Editing an antibody Fv against a Mop domain-containing protein

The target was a Mop domain-containing protein from Campylobacterales, with this sequence: MNRLKGTVTAISHSGELSLVDVACEGTSLSAFVLEAPEQAPFIRIGNDVWILFKETEVSIAKDFSGELSLRNRFESRITKIRTGELLTELTLDFNGTSIVSIISRRSSDRMGLKVGDQVTGLVKANEITLMEAG

The starting Fv, with its heavy chain (HC) and light chain (LC) each numbered sequentially, was: VH: QVELVQSGAEVKKPGESLKISCKGSGYSFTLSTIGWVRQAPGKGLEWMGIIHPGDSNTRYSPSFQGQVTISADKSISTAYLQWSSLKASDTAMYYCATVDYHSLALDYWGQGTLVTVSS VL: DIALTQPASVSGSPGQSITISCTGTSSNIGGNNFISWYQQHPGKAPKLMIYDVSSRPSGVSNRFSGSKSGNTASLTISGLQAEDEADYYCSSVGSNYTTTVFGGGTKLTVL

In silico complex, binder last:
């Protein structure tokens, strides 16, 4: 489980669905929250939150140009690669904070990923959970 | 499009109270943050604070904490900046601006309200 | 919050390029992409020229460009024109992202 600390900067509501913007390590991230505001009272502009997402939900782009719907982009450098038979675990340096991505071995081999590569980690807004920070 | 219209210029004496306004249109007032910026005559821009009208959450610059009150009335899409007791040093131009949710930039600005405090 | 340092003034001739610097710290410039530039003509409200270090709002000339290196952000104006004569402010966010810090401003004179 990746865990980053951020600050809520904006909240947009539509019924029980909220789109919450969070500043994290000098970039903006977005998360969908499917709860009424009274069920998540800690989500207020200026509050610190934990930003949680699974390693398996971090996609990798390398040398990509074009449009992507994935809202959360982590411009990073690969610092460690661990390969298994079916999976590759990548450790990314995102502005001094570590993020872990798990992708298929086939993908990492096809992309020729190596330590030192500049990559973009990608996470959909619906794959992020926000938790109260203390 | 997005428009912020501020109340007119004010001439006041030290010790008087004042409340100036910033009315927004062309966007969802309760979903945007409004910032206040001071500019003393011949000086630079100073950030004073922000309000999120949707939940009335406010933040102040340390330099202005306790010196002014920032508030909003979402029923009329209006933000306010208020002094309980003006000082001559409060003479300045006061701007309101919207805060963009992604860049945190001040993207749309009101025309400014000149406040003159003189004895 | 740490002040952002700008030169008090810069000057250039029509058609030249000039650069205005904005120096801060690793927390408000170096490790931060919430960096903006504003243009202010006398008697007018500031206008957003650059956001996110290098992005231009719609309607802003591509003669204006932004960048950063280390703890210094830069605004570059190419093809300098008389109407570019104005005050220019950089800004960034404070450590908790809910406060804004302005530079002291730079007066650009077109000779």
């Amino acid at each position: 489980m990746n865990r980053l600390k951020g600050t809520v900067t904006a909240i947009s509501h539509s019924g029980e669905l909220s789109l919450v913007d969070v500043a994290c390590e000098g970039t903006s991230l977005s998360a969908f929250v499917l709860e009424a505001p009274e069920q998540a009272p800690f989500i207020r502009i200026g509050n610190d939150v934990w930003i949680l997402f699974k390693e398996t939900e971090v996609s990798i782009a390398k040398d990509f140009s074009g449009e992507l719907s994935l809202r959360n982009r982590f411009e990073s450098r690969i610092t460690k690669i661990r390969t298994g038979e079916l999976l590759t675990e990548l450790t990314l340096d995102f502005n001094g904070t570590s993020i872990v991505s798990i992708i298929s071995r086939r993908s990492s081999d096809r992309m020729g990923l190596k330590v030192g590569d500049q990559v973009t980690g990608l996470v959909k807004a619906n794959e992020i959970t926000l938790m109260e920070a203390g | 499009q997005v428009e912020l219209v501020q109340s007119g210029a004010e001439v006041k004496k030290p010790g008087e109270s004042l409340k100036i306004s910033c009315k927004g249109s062309g966007y969802s007032f309760t979903l945007s943050t409004i910032g206040w910026v001071r500019q003393a005559p011949g000086k630079g821009l100073e950030w004073m604070g922000i309000i999120h009208p949707g939940d009335s959450n406010t933040r102040y610059s340390p330099s202005f904490q306790g010196q002014v009150t920032i508030s909003a009335d979402k029923s009329i899409s209006t933000a306010y900046l208020q002094w309980s007791s003006l000082k001559a040093s409060d003479t300045a131009m006061y701007y309101c601006a919207t805060v963009d949710y992604h860049s945190l930039a001040l993207d749309y600005w009101g025309q400014g309200t000149l406040v003159t405090v003189s004895s | 919050d740490i002040a952002l340092t700008q030169p008090a003034s810069v000057s250039g001739s029509p058609g030249q390029s000039i650069t205005i610097s904005c120096t801060g710290t690793s927390s408000n410039i170096g490790g931060n992409n919430f960096i903006s530039w504003y243009q202010q003509h006398p008697g007018k409200a500031p206008k957003l020229m650059i956001y996110d270090v290098s992005s231009r709002p719609s309607g802003v000339s591509n003669r204006f460009s932004g960048s950063k290196s280390g703890n210094t952000a830069s605004l570059t104006i190419s093809g300098l024109q008389a109407e570019d004569e104005a005050d220019y402010y950089c800004s960034s966010v404070g450590s908790n992202y809910t406060t804004t810090v302005f530079g002291g401003g730079t007066k650009l004179t077109v000779l």

Every structure and outcome here was a computational prediction, and none was confirmed by experiment.

The first step, HC Y101H + HC L104Y, was predicted to be deleterious relative to the start. It put a smaller ring at one CDR-H3 position and a larger side chain at another. Neither design could be placed on the target with confidence, so contacts offered no explanation, and the start remained the incumbent.

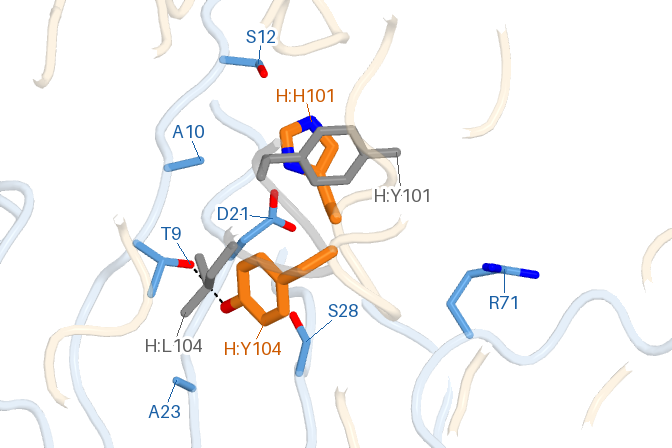
HC Y101H + HC L104Y near target T9, A10, S12 and D21, with old side chains in gray, new ones in orange and target residues in blue. Here and below, any dashes link polar atoms that lie close in one sampled model; the text follows the consensus of the predictions, so the two can differ.

Step 2, LC N96Q + LC Y97L, was also predicted to be deleterious. These CDR-L3 edits lengthened an amide and replaced an aromatic ring with a branched aliphatic group. The placement stayed too uncertain to interpret, and both were dropped.

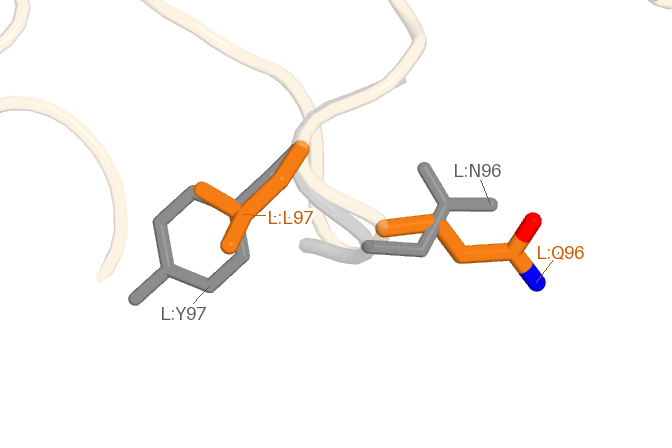
LC N96Q + LC Y97L, with the old binder laid onto the new pose and no target residue near enough to draw.

For HC N57Q + LC N33Y in step 3, the predicted effect was again deleterious. A longer amide in CDR-H2 and a new ring in CDR-L1 still left the Fv without a reliable position on the target, and the incumbent stood.

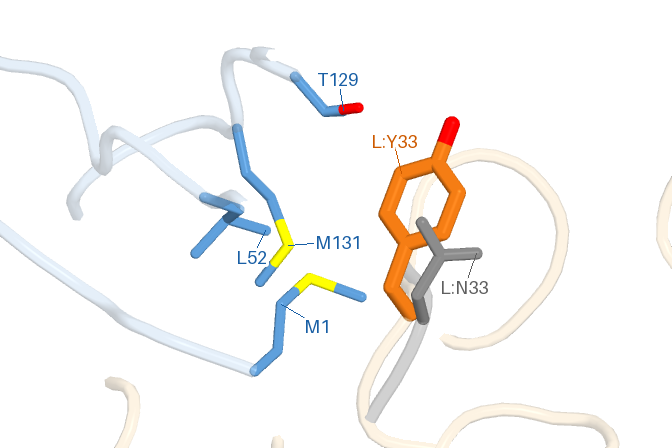
LC N33Y with target M1, L52, T129 and M131, the old binder superimposed on the new pose.

Step 4, HC L31N, was predicted to be strongly beneficial and became the incumbent. The Fv now settled into a defined position, with the CDR-H1 asparagine resting against target S12 and hydrogen bonding to the backbone of target H13. Leucine is similar in size, but its side chain cannot form that bond. Pairing an amide with the backbone of this strand plausibly helped fix the whole interface in place.

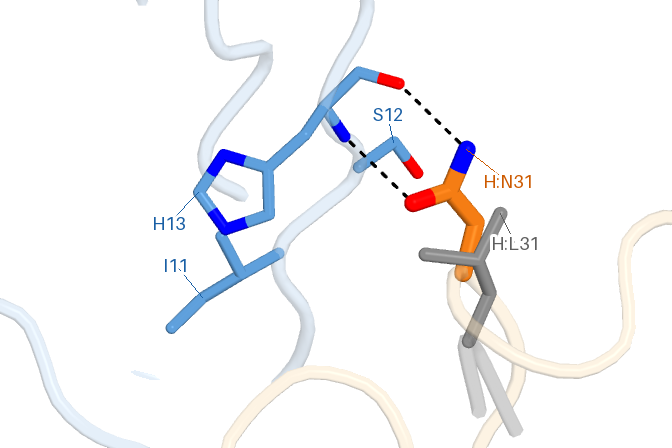
HC L31N beside target I11, S12 and H13.

In step 5, LC F34I was predicted to be strongly deleterious. In the incumbent, this CDR-L1 phenylalanine lay across target A23, G26, T27 and S28, while with isoleucine the placement became uncertain again. Both residues are hydrophobic, so shape probably mattered: a broad, flat ring can cover a patch of small residues that a shorter, branched side chain cannot. The phenylalanine stayed.

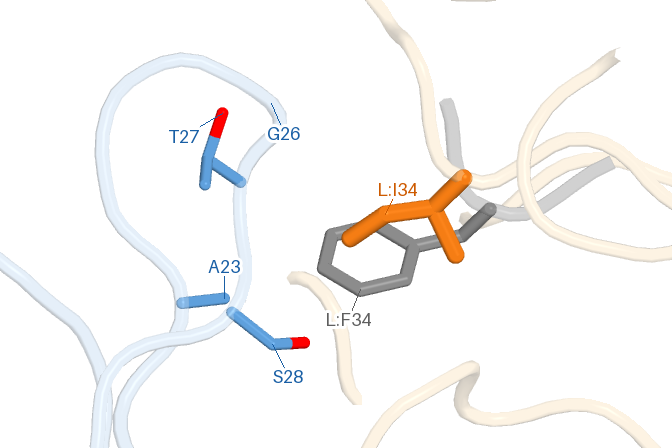
LC F34I beside target A23, G26, T27 and S28.

Step 6 combined HC N57W + HC Y101K, a pair predicted to be deleterious. HC N57 had packed against and hydrogen bonded to target R44. Tryptophan gave that up, kept a hydrogen bond to the backbone of target I45 and leaned on that residue, while LC T98 lost its own packing there. At HC 101, lysine met target A10 where tyrosine had met target D21. Either the bulk or the new charge could have been responsible, and neither edit was kept.

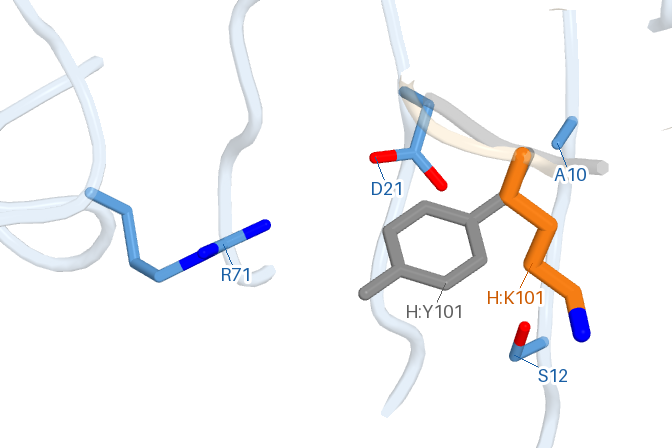
HC Y101K with target A10, S12, D21 and R71.

HC N57Y, alone in step 7, was predicted to be neutral and was set aside. The tyrosine traded hydrogen bonds to target R44 and I45 for packing against I45. HC D55 also gained contact with that isoleucine, while LC T98 lost it. The gains and losses apparently cancelled.

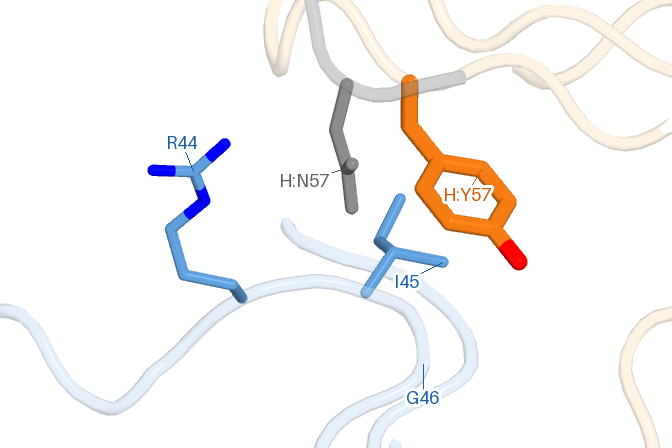
HC N57Y beside target R44, I45 and G46.

The prediction for step 8, HC R59Q, was likewise neutral. The CDR-H2 arginine had hydrogen bonded to the backbone of target I45, which glutamine only grazed, and LC T98 again lost its packing. These contacts therefore seemed to contribute little. The incumbent was unchanged.

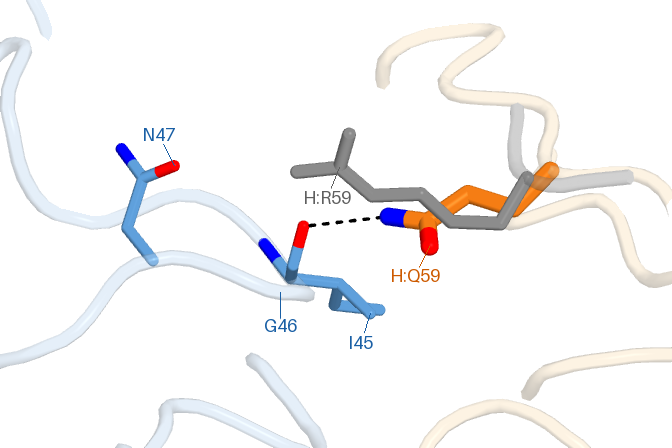
HC R59Q near target I45, G46 and N47.

Step 9, HC N57Y + HC Y101H, was predicted to be beneficial, and both edits entered the incumbent. As before, the tyrosine packed against target I45 and LC T98 ceased to. The histidine lay against target A10 rather than D21, and HC D55 gained a hydrogen bond to target H13. Since HC N57Y alone had been neutral, the histidine likely made the difference, at least alongside that tyrosine. Touching A10 was not sufficient, because lysine had done so in step 6, so the compact ring may simply have fitted better. The same histidine had been part of a losing pair in step 1, but with a different partner and before the Fv had a defined position.

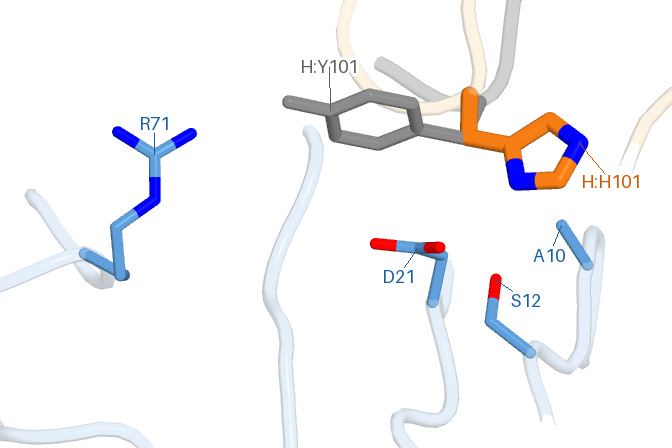
HC Y101H with target A10, S12, D21 and R71.

In step 10, HC H102R + LC T98Y was predicted to be neutral. The arginine preserved the backbone hydrogen bond and packing that HC H102 made with target S28, and added contacts with target L29, S30 and R71. It also brought its positive charge close to that of R71, which may have offset the gains. The new tyrosine found no stable partner, LC Y97 gained packing against target T7 and T9, and HC N31 lost packing against target H13. Neither edit was retained.

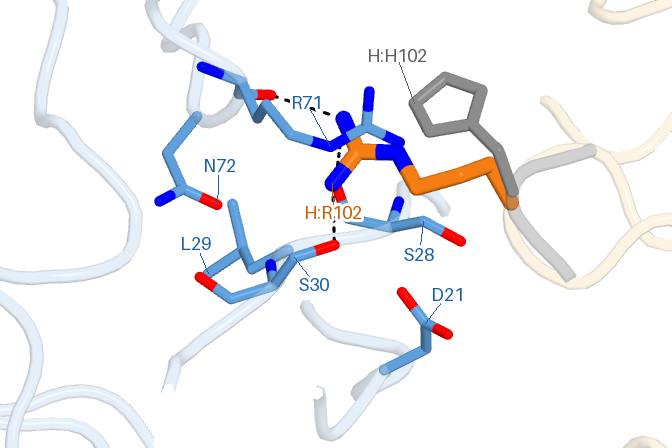
HC H102R among target S28, L29, S30 and R71.

Step 11 introduced HC D55E + LC T98L, which was predicted to be beneficial and became the incumbent. Glutamate, one methylene longer than aspartate, kept the hydrogen bond to target H13 and also lay against target I11 and I45. In CDR-L3, threonine had only brushed target I45 and G46, whereas leucine packed against target T9 and I45. Neighbouring LC Y97 gained packing against target G26. Better coverage of the nonpolar surface around I45 was a reasonable explanation, though the two edits were never separated.

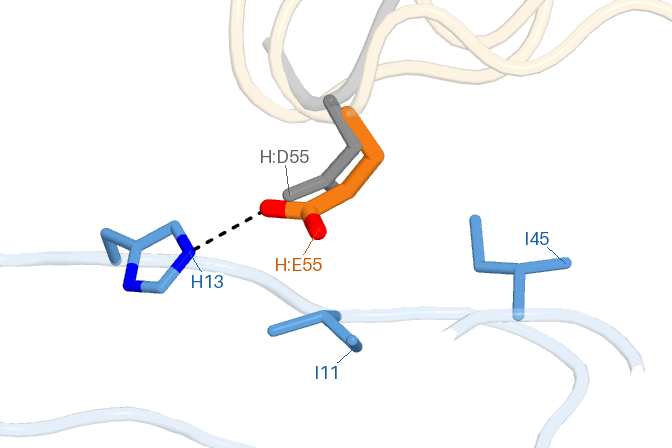
HC D55E beside target I11, H13 and I45.

LC N96M, in step 12, was predicted to be neutral and was not adopted. The asparagine had made only glancing contact with target T7, and methionine did little more, skimming target T7 and G46, while HC N31 lost packing against target H13. The position appeared peripheral.

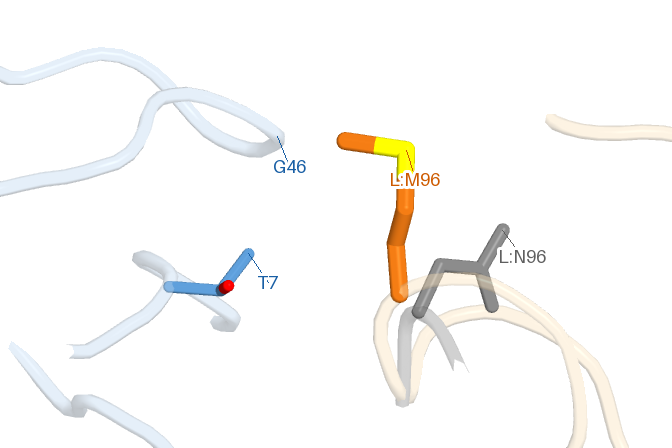
LC N96M near target T7 and G46.

For step 13, HC V99I + LC G31R, the predicted effect was neutral too. HC 99 had no consistent contact with the target as either residue. The LC glycine had just skirted target E25 and G26, and arginine formed a salt bridge with E25 and a hydrogen bond to the backbone of target N95. Such bonds at an interface rim often barely repay the cost of shedding water and ordering a long side chain, as may have happened here. The incumbent held.

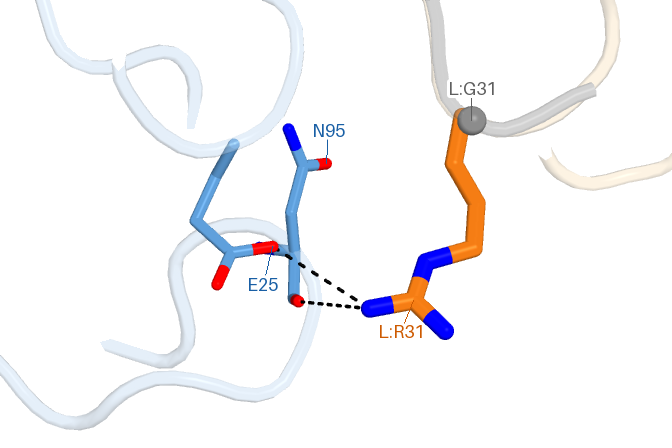
LC G31R with target E25 and N95.

Step 14, HC L104F + LC Y97N, was predicted to be deleterious and was discarded. Phenylalanine turned a faint contact with target T9 into packing. The asparagine still reached target A23 but lost the tyrosine's packing and hydrogen bond at target G26, and LC L98 came away from target I45. Those losses plausibly outweighed the gain, although a cost from the larger HC side chain could not be excluded.

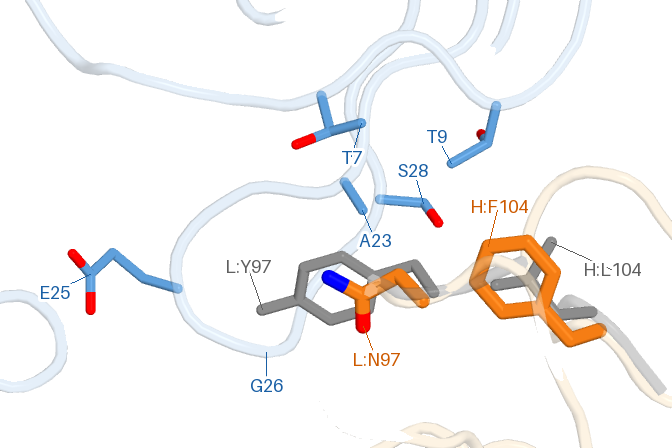
HC L104F + LC Y97N with target T7, T9, A23, E25, G26 and S28.

The best design overall came from step 11 and carried HC L31N + HC D55E + HC N57Y + HC Y101H + LC T98L. It was predicted to be far better than the start, with a confidently modelled interface, and its sequence was: VH: QVELVQSGAEVKKPGESLKISCKGSGYSFTNSTIGWVRQAPGKGLEWMGIIHPGESYTRYSPSFQGQVTISADKSISTAYLQWSSLKASDTAMYYCATVDHHSLALDYWGQGTLVTVSS VL: DIALTQPASVSGSPGQSITISCTGTSSNIGGNNFISWYQQHPGKAPKLMIYDVSSRPSGVSNRFSGSKSGNTASLTISGLQAEDEADYYCSSVGSNYLTTVFGGGTKLTVL

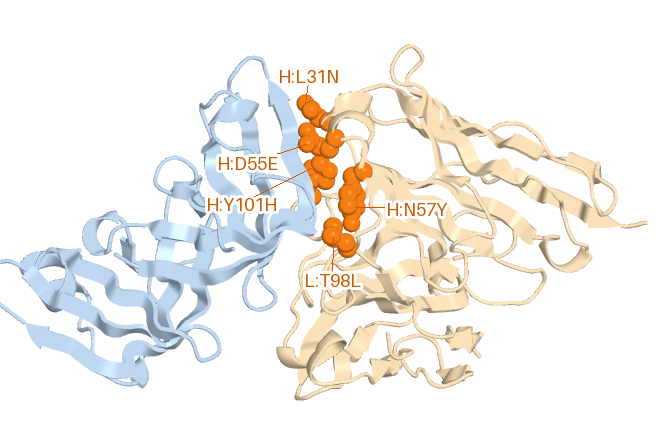
The whole final complex, with the target in pale blue, the binder in pale orange and side chains that differ from the start as orange spheres.

The predictions favored a binder that held three parts of this target. Along the strand from target A10 to H13, they favored a small amide at HC 31 to bond with the backbone and a compact ring at HC 101. Over the patch formed by target A23 and G26 to S28, they favored an aromatic ring at LC 34 and probably at LC 97, supported by hydrogen bonds from LC N33 and HC H102. Around target I45, the preferred design offered side chains large enough to pack, namely HC H52, HC E55, HC Y57 and LC L98. The clearest things to avoid were leucine at HC 31 and isoleucine at LC 34, with less certain warnings, drawn from paired edits, against tryptophan at HC 57, lysine at HC 101, aromatics at HC 104 and losing the ring at LC 97. Arginines that added polar contacts at HC 102 or LC 31 brought no predicted advantage in the pairs tried.